# Refining a nanobody against a Streptomyces SMI1/KNR4 family protein

Target, an SMI1/KNR4 family protein from Streptomyces: MLRPAGWEPLSEDVRRTLELLLAGDSDDERRFRAQIPYTVMRASDCACPCVYLDVDTDAVAAVPTEKRTAVVAGASLCDADGGYDGSVSLFAVDGALADLQFCDWEDEGPGGRRLWEWLGYVYPG

Starting nanobody (numbered sequentially along the chain): QLQLVESGGGLVQAGGSMRLSCAASRNIDYYEVGWHRQAPGKQRELVAKILDRFIGYADSVKGRFTISRDNTKNTVYLQMNSLKVEDTAVYYCAAIEAFSQPKYWGQGTQVTVSS

Modelled complex:
Amino acid sequence: MLRPAGWEPLSEDVRRTLELLLAGDSDDERRFRAQIPYTVMRASDCACPCVYLDVDTDAVAAVPTEKRTAVVAGASLCDADGGYDGSVSLFAVDGALADLQFCDWEDEGPGGRRLWEWLGYVYPG
Amino acid sequence: QLQLVESGGGLVQAGGSMRLSCAASRNIDYYEVGWHRQAPGKQRELVAKILDRFIGYADSVKGRFTISRDNTKNTVYLQMNSLKVEDTAVYYCAAIEAFSQPKYWGQGTQVTVSS
Repeated sequence: MLRPAGWEPLSEDVRRTLELLLAGDSDDERRFRAQIPYTVMRASDCACPCVYLDVDTDAVAAVPTEKRTAVVAGASLCDADGGYDGSVSLFAVDGALADLQFCDWEDEGPGGRRLWEWLGYVYPG
Repeated sequence: QLQLVESGGGLVQAGGSMRLSCAASRNIDYYEVGWHRQAPGKQRELVAKILDRFIGYADSVKGRFTISRDNTKNTVYLQMNSLKVEDTAVYYCAAIEAFSQPKYWGQGTQVTVSS
């Protein structure tokens, strides 16, 4: 499948974030993690570091989900002092990774940290 | 346009309990919903949030407050136990829509904790 215009390879920052969010041992986590090498990204239209994701499902299998849109992983976001900043959520659509969404209620961003350094507690799958 | 309406606030003695409700005007399954509070003269702070099964709390309320969701009623709750005078604030329900990220805010409900 041809890559749509405006899509780019995963940045190291996004790739590591996806790997941490999907690091657990469940069948679904393993299957979604296998999609990462076949995933490209595009910055979202917001000021946040959110990205849209597109998986080459000709190269790797979609993961069956109960609903068409599913939240497949997530974590808290922490400030430099360990305080609660917000959350990050990983969405899939039709069984393919589709969106990495940072909900930073104060709109301050990671403050010079890498995205994966902003992660606090990664929720079990 | 999503509308959020808080209810359940009022006066309560320290050590008491109270449950706030946030009724949404439509389905909020893919919204991150948060409870925020603002005490007089202070900045608004996030207290608790829920998206799907993922739940987070501010350290100041962890173990005392519980956020939950009833998807059949499009309603998010905040159960507040072991209330302290410093929990006195206007509590706001807020939601962020997935994929497009507009933020929606309720009008707030006053919680007053007396000693």

Nothing here comes from an experiment: both the structures and the effects on binding are computed predictions.

## Candidate 1: A95L+A98L

A95L+A98L, in CDR3, is expected to reduce affinity sharply relative to the starting design. Binder A95 only grazes target W105, while A98 rests against target F91. With both leucines, no reliable binding pose emerges. Crowding is plausible, but neither substitution can be singled out.

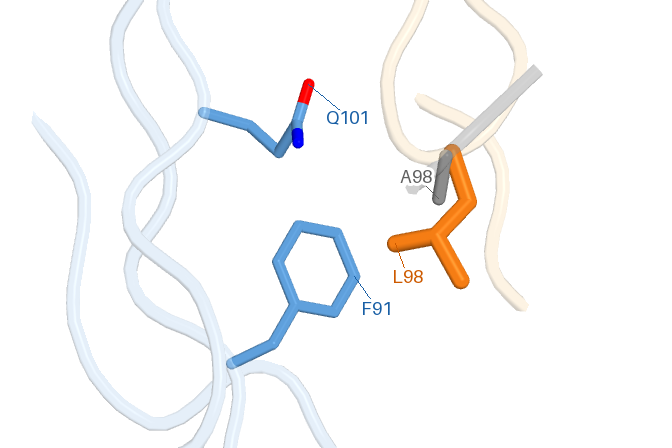
A98L beside target F91 and Q101, with the old side chain gray, the new one orange and target residues blue. The close-ups each come from a single predicted structure, whose polar contacts are dashed; the discussion ignores those that don't recur across predictions.

## Candidate 2: I96M

A large reduction in affinity is expected from I96M alone. This CDR3 isoleucine packs against target C103 and W105, and the methionine variant cannot be placed with confidence. Methionine is also hydrophobic, but its flexibility may make it a poorer anchor in this setting.

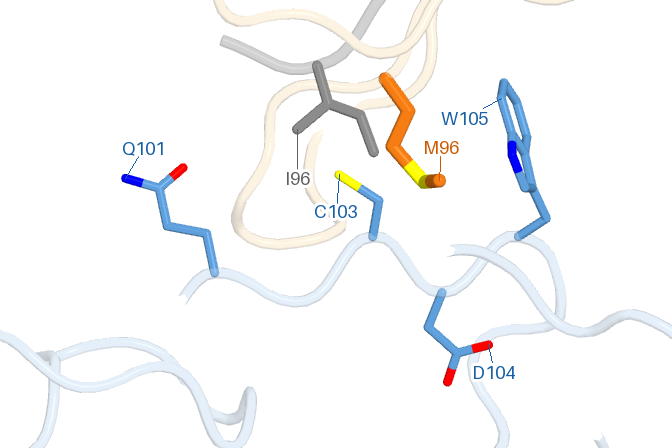
I96M near target Q101, C103, D104 and W105.

## Candidate 3: E32T+G56Y+I96M

Together, E32T+G56Y+I96M is expected to reduce affinity greatly. E32 in CDR1 hydrogen-bonds to target S87 and, like I96, touches target C103 and W105. G56 in CDR2 just brushes target Y84 and Y123. Threonine may be too short to keep glutamate's bond, but the variant's pose is too uncertain to tell.

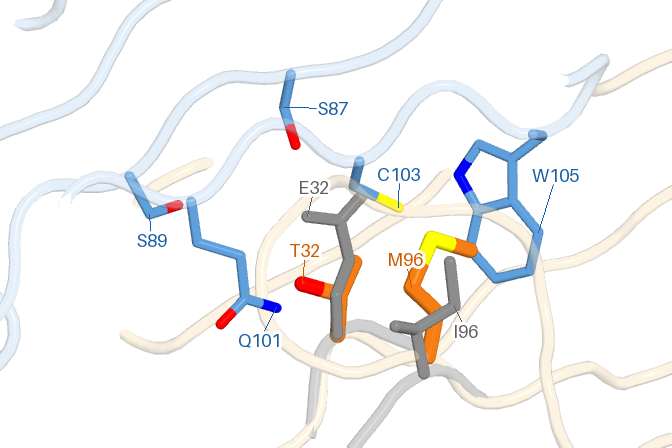
E32T and I96M overlaid on the earlier pose, with target S87, C103 and W105.

## Candidate 4: I96V+F99V

With I96V+F99V, expected affinity falls steeply. Both substitutions shrink CDR3 contact residues: I96 meets target C103 and W105, and F99 lies against target T69, F91 and D99. Valines would presumably cover less of these surfaces, though there is no dependable pose to inspect.

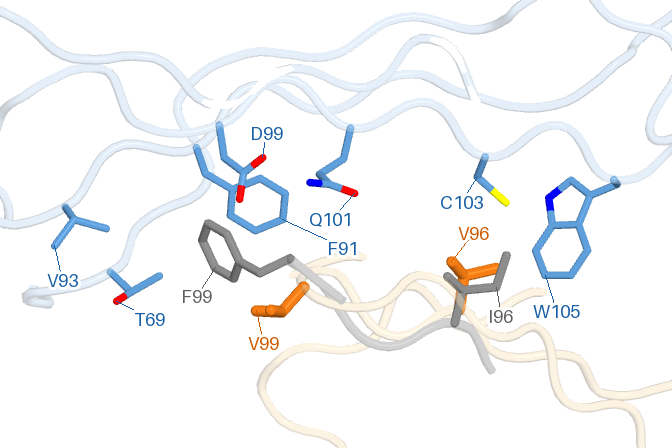
I96V and F99V among target T69, F91, D99, C103 and W105.

## Candidate 5: D29E+F99Y

D29E+F99Y is expected to reduce affinity. D29 in CDR1 forms a salt bridge with target K67, and glutamate keeps the charge on a longer arm. Tyrosine adds a hydroxyl to the ring beside target F91 and D99. Both changes are conservative, yet the binding mode becomes uncertain, and the contacts do not say why.

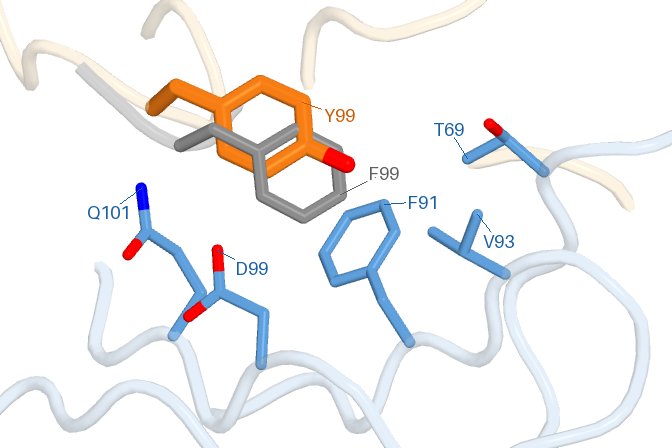
F99Y next to target T69, F91, D99 and Q101.

## Candidate 6: G34A+I55R

Affinity is expected to drop substantially with G34A+I55R. G34 in CDR1 hardly reaches target W105, and I55 in CDR2 skims target Y123. No convincing complex is predicted. An added methyl near the tryptophan or a new positive charge could each be responsible.

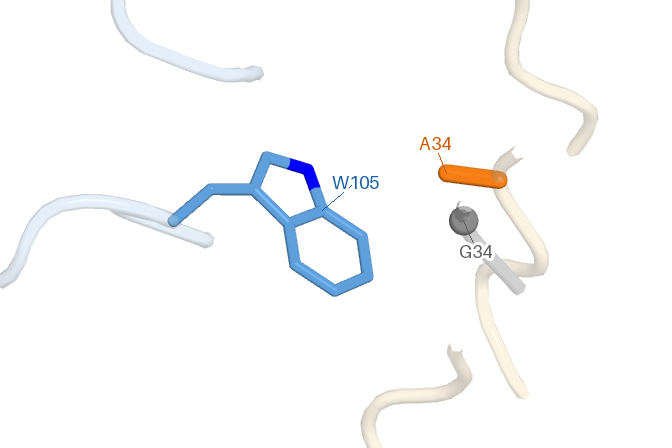
G34A beside target W105.

## Candidate 7: Y30F+D52G+Y57W

Y30F+D52G+Y57W brings a large expected reduction in affinity. Y30 in CDR1 hydrogen-bonds to the backbone of target T69, and phenylalanine lacks its hydroxyl. In CDR2, D52 leans on target V71 and Y57 lightly touches target Y84. Without a trustworthy new pose, the cause remains open.

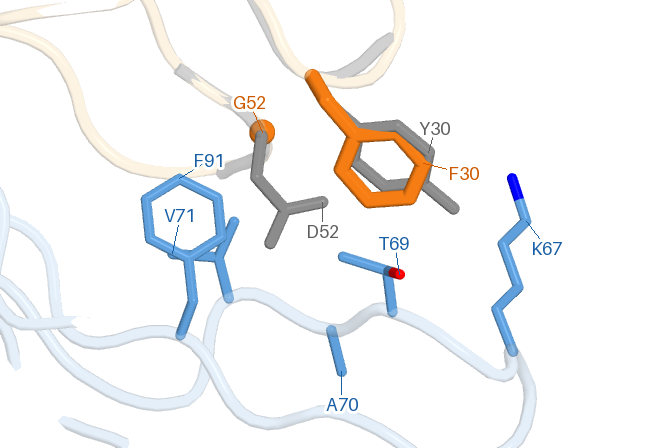
Y30F and D52G overlaid on the earlier pose, with target T69, V71 and F91.

## Candidate 8: E32L+I55T+Q101N

E32L+I55T+Q101N is expected to reduce affinity heavily, leaving the starting design as the running best. Leucine cannot make E32's hydrogen bond to target S87, while I55 has little contact to lose. Binder Q101 in CDR3 touches target C46, C48 and Q101 and bonds to the backbone of target F102, which asparagine might not reach. These are inferences, as the variant has no clear pose.

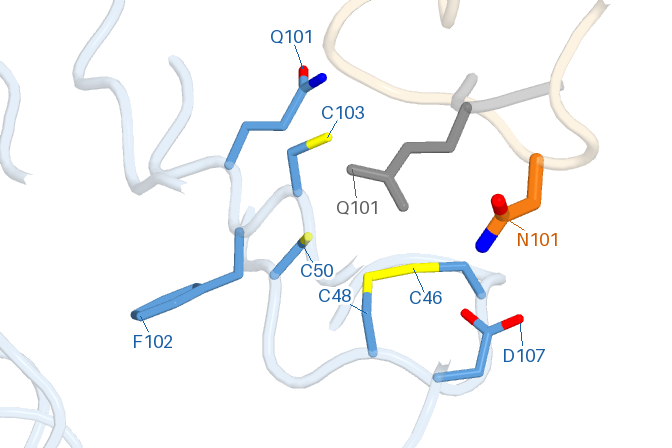
Binder Q101N overlaid on the earlier pose, with target C46, C48, Q101 and F102.

## Candidate 9: G56Y+I96M+P102A

G56Y+I96M+P102A is expected to enhance affinity and becomes the running best. Where glycine offered almost nothing, Y56 packs against target S76, Y84 and Y123. M96 keeps target C103 and W105 and adds D104. CDR3 position 102 makes no lasting contact before or after.

Candidate 3 also carried G56Y+I96M, so the difference lies in keeping E32, adding P102A, or both. Removing proline may let CDR3 settle differently, but no candidate isolates that effect.

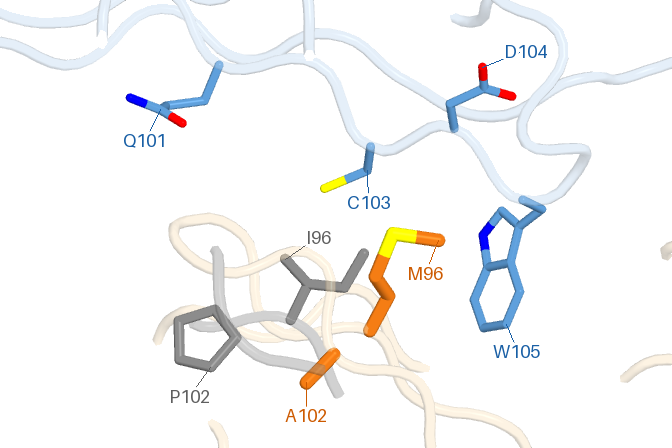
I96M and P102A with target Q101, C103, D104 and W105.

## Candidate 10: D52G+M96F

Expected affinity rises with D52G+M96F, and both substitutions carry forward. G52 gives up the contact with target V71. F96 meets the same target C103, D104 and W105 as methionine, but a rigid aromatic ring may fit better beside the tryptophan. Elsewhere, binder L51 picks up target F91 and A98 picks up target Q101. Either substitution could contribute.

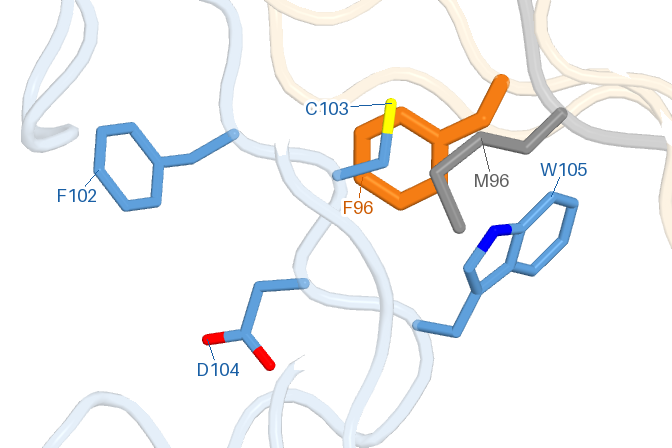
M96F against target F102, C103, D104 and W105.

## Candidate 11: E32T+F96M

E32T+F96M is expected to reduce affinity markedly. In the running best, E32 hydrogen-bonds to target S87 and W105, while F96 packs along target C103 to W105. The variant has no reliable pose, perhaps because two partners of that tryptophan change at once.

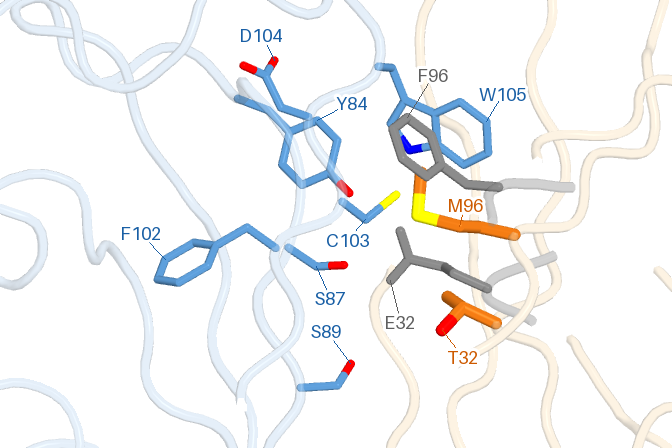
E32T and F96M near target Y84, S87, C103 and W105.

## Candidate 12: F54N

On its own, F54N is expected to enhance affinity, giving a new running best. The CDR2 phenylalanine touches target V71, V72, A73 and Y123, whereas asparagine keeps only Y123. Lost contacts do not explain a gain. Possibly a smaller, polar residue sits more comfortably beside this target strand.

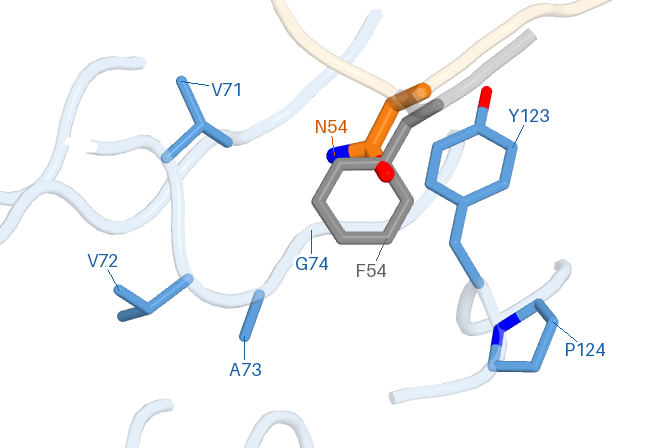
F54N alongside target V71, V72, A73 and Y123.

## Candidate 13: F96M

F96M alone is expected to reduce affinity strongly. Methionine retains target C103 and W105 but loses D104. Binder H36 also loses target W105, and the L51 and A98 contacts gained in candidate 10 disappear. This suggests that the ring helps seat the wider interface.

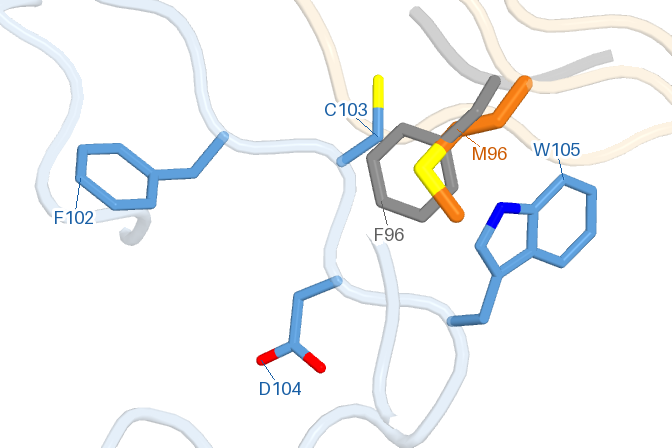
F96M beside target F102, C103, D104 and W105.

## Candidate 14: F96I

Restoring the original residue with F96I is expected to reduce affinity by a wide margin. Isoleucine still touches target C103, D104 and W105, so shape probably matters more than which neighbors are reached. Farther away, binder L51 loses target V71, F99 loses target D99, and K103 loses its bond to the backbone of target W105.

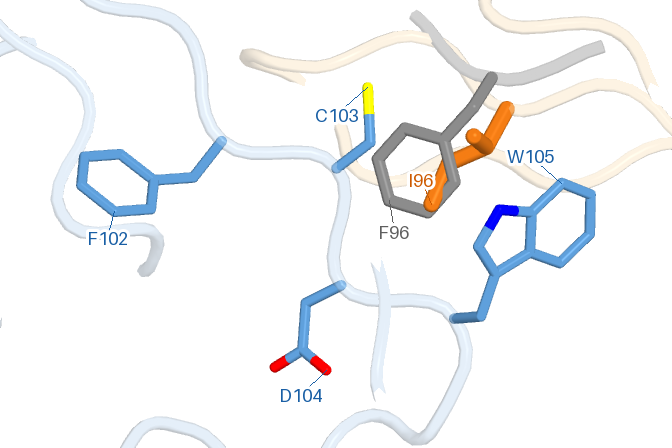
F96I with target F102, C103, D104 and W105.

## Candidate 15: N54D+F99Y

For N54D+F99Y, the expected reduction in affinity is large. D54 still touches target Y123 but introduces a negative charge. Y99 keeps target S44, C50, Y52 and Q101, loses D99, and bonds to the backbone of target V51. F99Y also appeared in candidate 5, which makes it suspect, but it is never tested alone.

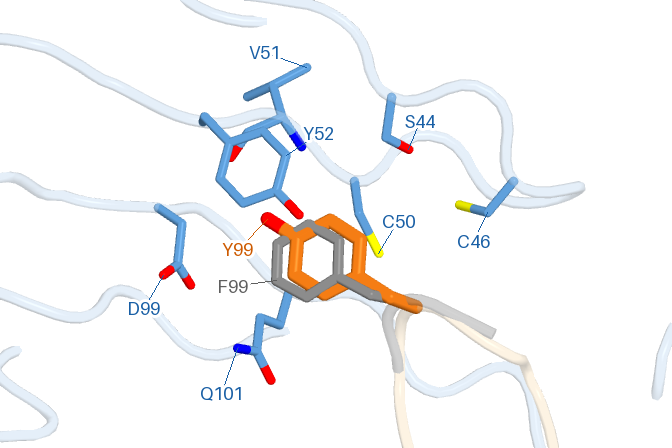
F99Y among target S44, C50, V51, Y52, D99 and Q101.

## Candidate 16: N54Y

N54Y is expected to reduce affinity, so asparagine stays. Tyrosine keeps target Y123, restores packing on V71, V72 and A73, and bonds to the backbones of the latter two. Meanwhile, binder R53 loses its bond to the backbone of target V72. Both aromatics trail asparagine here, suggesting that bulk costs more than the added contacts return.

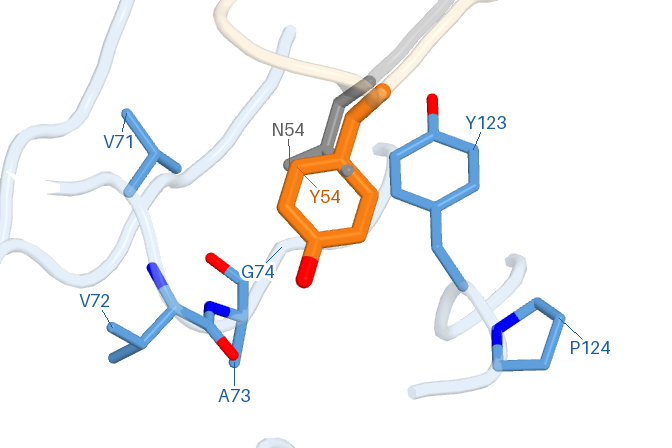
N54Y alongside target V71, V72, A73 and Y123.

## The overall best design

Candidate 12 is the overall best, carrying D52G+F54N+G56Y+I96F+P102A, and is expected to enhance affinity greatly over the start.

Final sequence: QLQLVESGGGLVQAGGSMRLSCAASRNIDYYEVGWHRQAPGKQRELVAKILGRNIYYADSVKGRFTISRDNTKNTVYLQMNSLKVEDTAVYYCAAFEAFSQAKYWGQGTQVTVSS

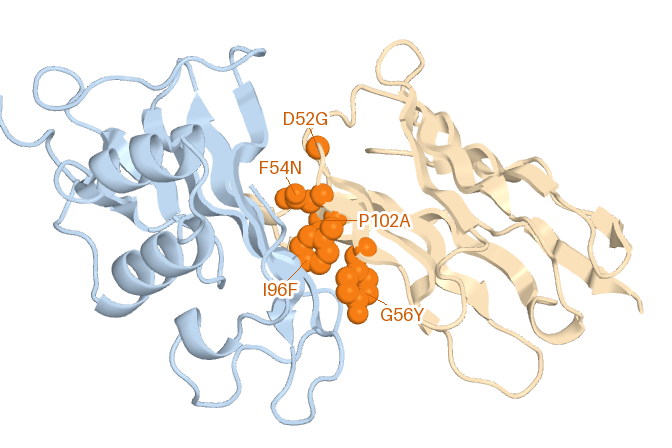
The final complex, with the target pale blue, the binder pale orange and side chains that differ from the start as orange spheres.

## What this target wants from a binder

The predictions favor an interface built around target W105. Phenylalanine at binder position 96 has the clearest support, beating methionine and isoleucine in single substitutions. Binder H36, A94 and W105 also pack against that tryptophan, while E32 and K103 hydrogen-bond to it and K103 forms a salt bridge with target D107.

In CDR2, they favor small, neutral asparagine at 54 over an aromatic ring. Tyrosine at 56, lying against target S76 and Y84, belongs to the best design, as do G52 and A102, though each arrived with other substitutions. Binder Y30 and L51 supply hydrophobic cover for target F91, F99 packs around target C50 and Y52, and binder Q101 bonds to the backbone of target F102.

The predictions argue against replacing F96 or putting a large ring at 54. More tentatively, they discourage changing E32 or F99, since every combination that does so lowers expected affinity. Extra contacts alone are a poor reason to keep a substitution.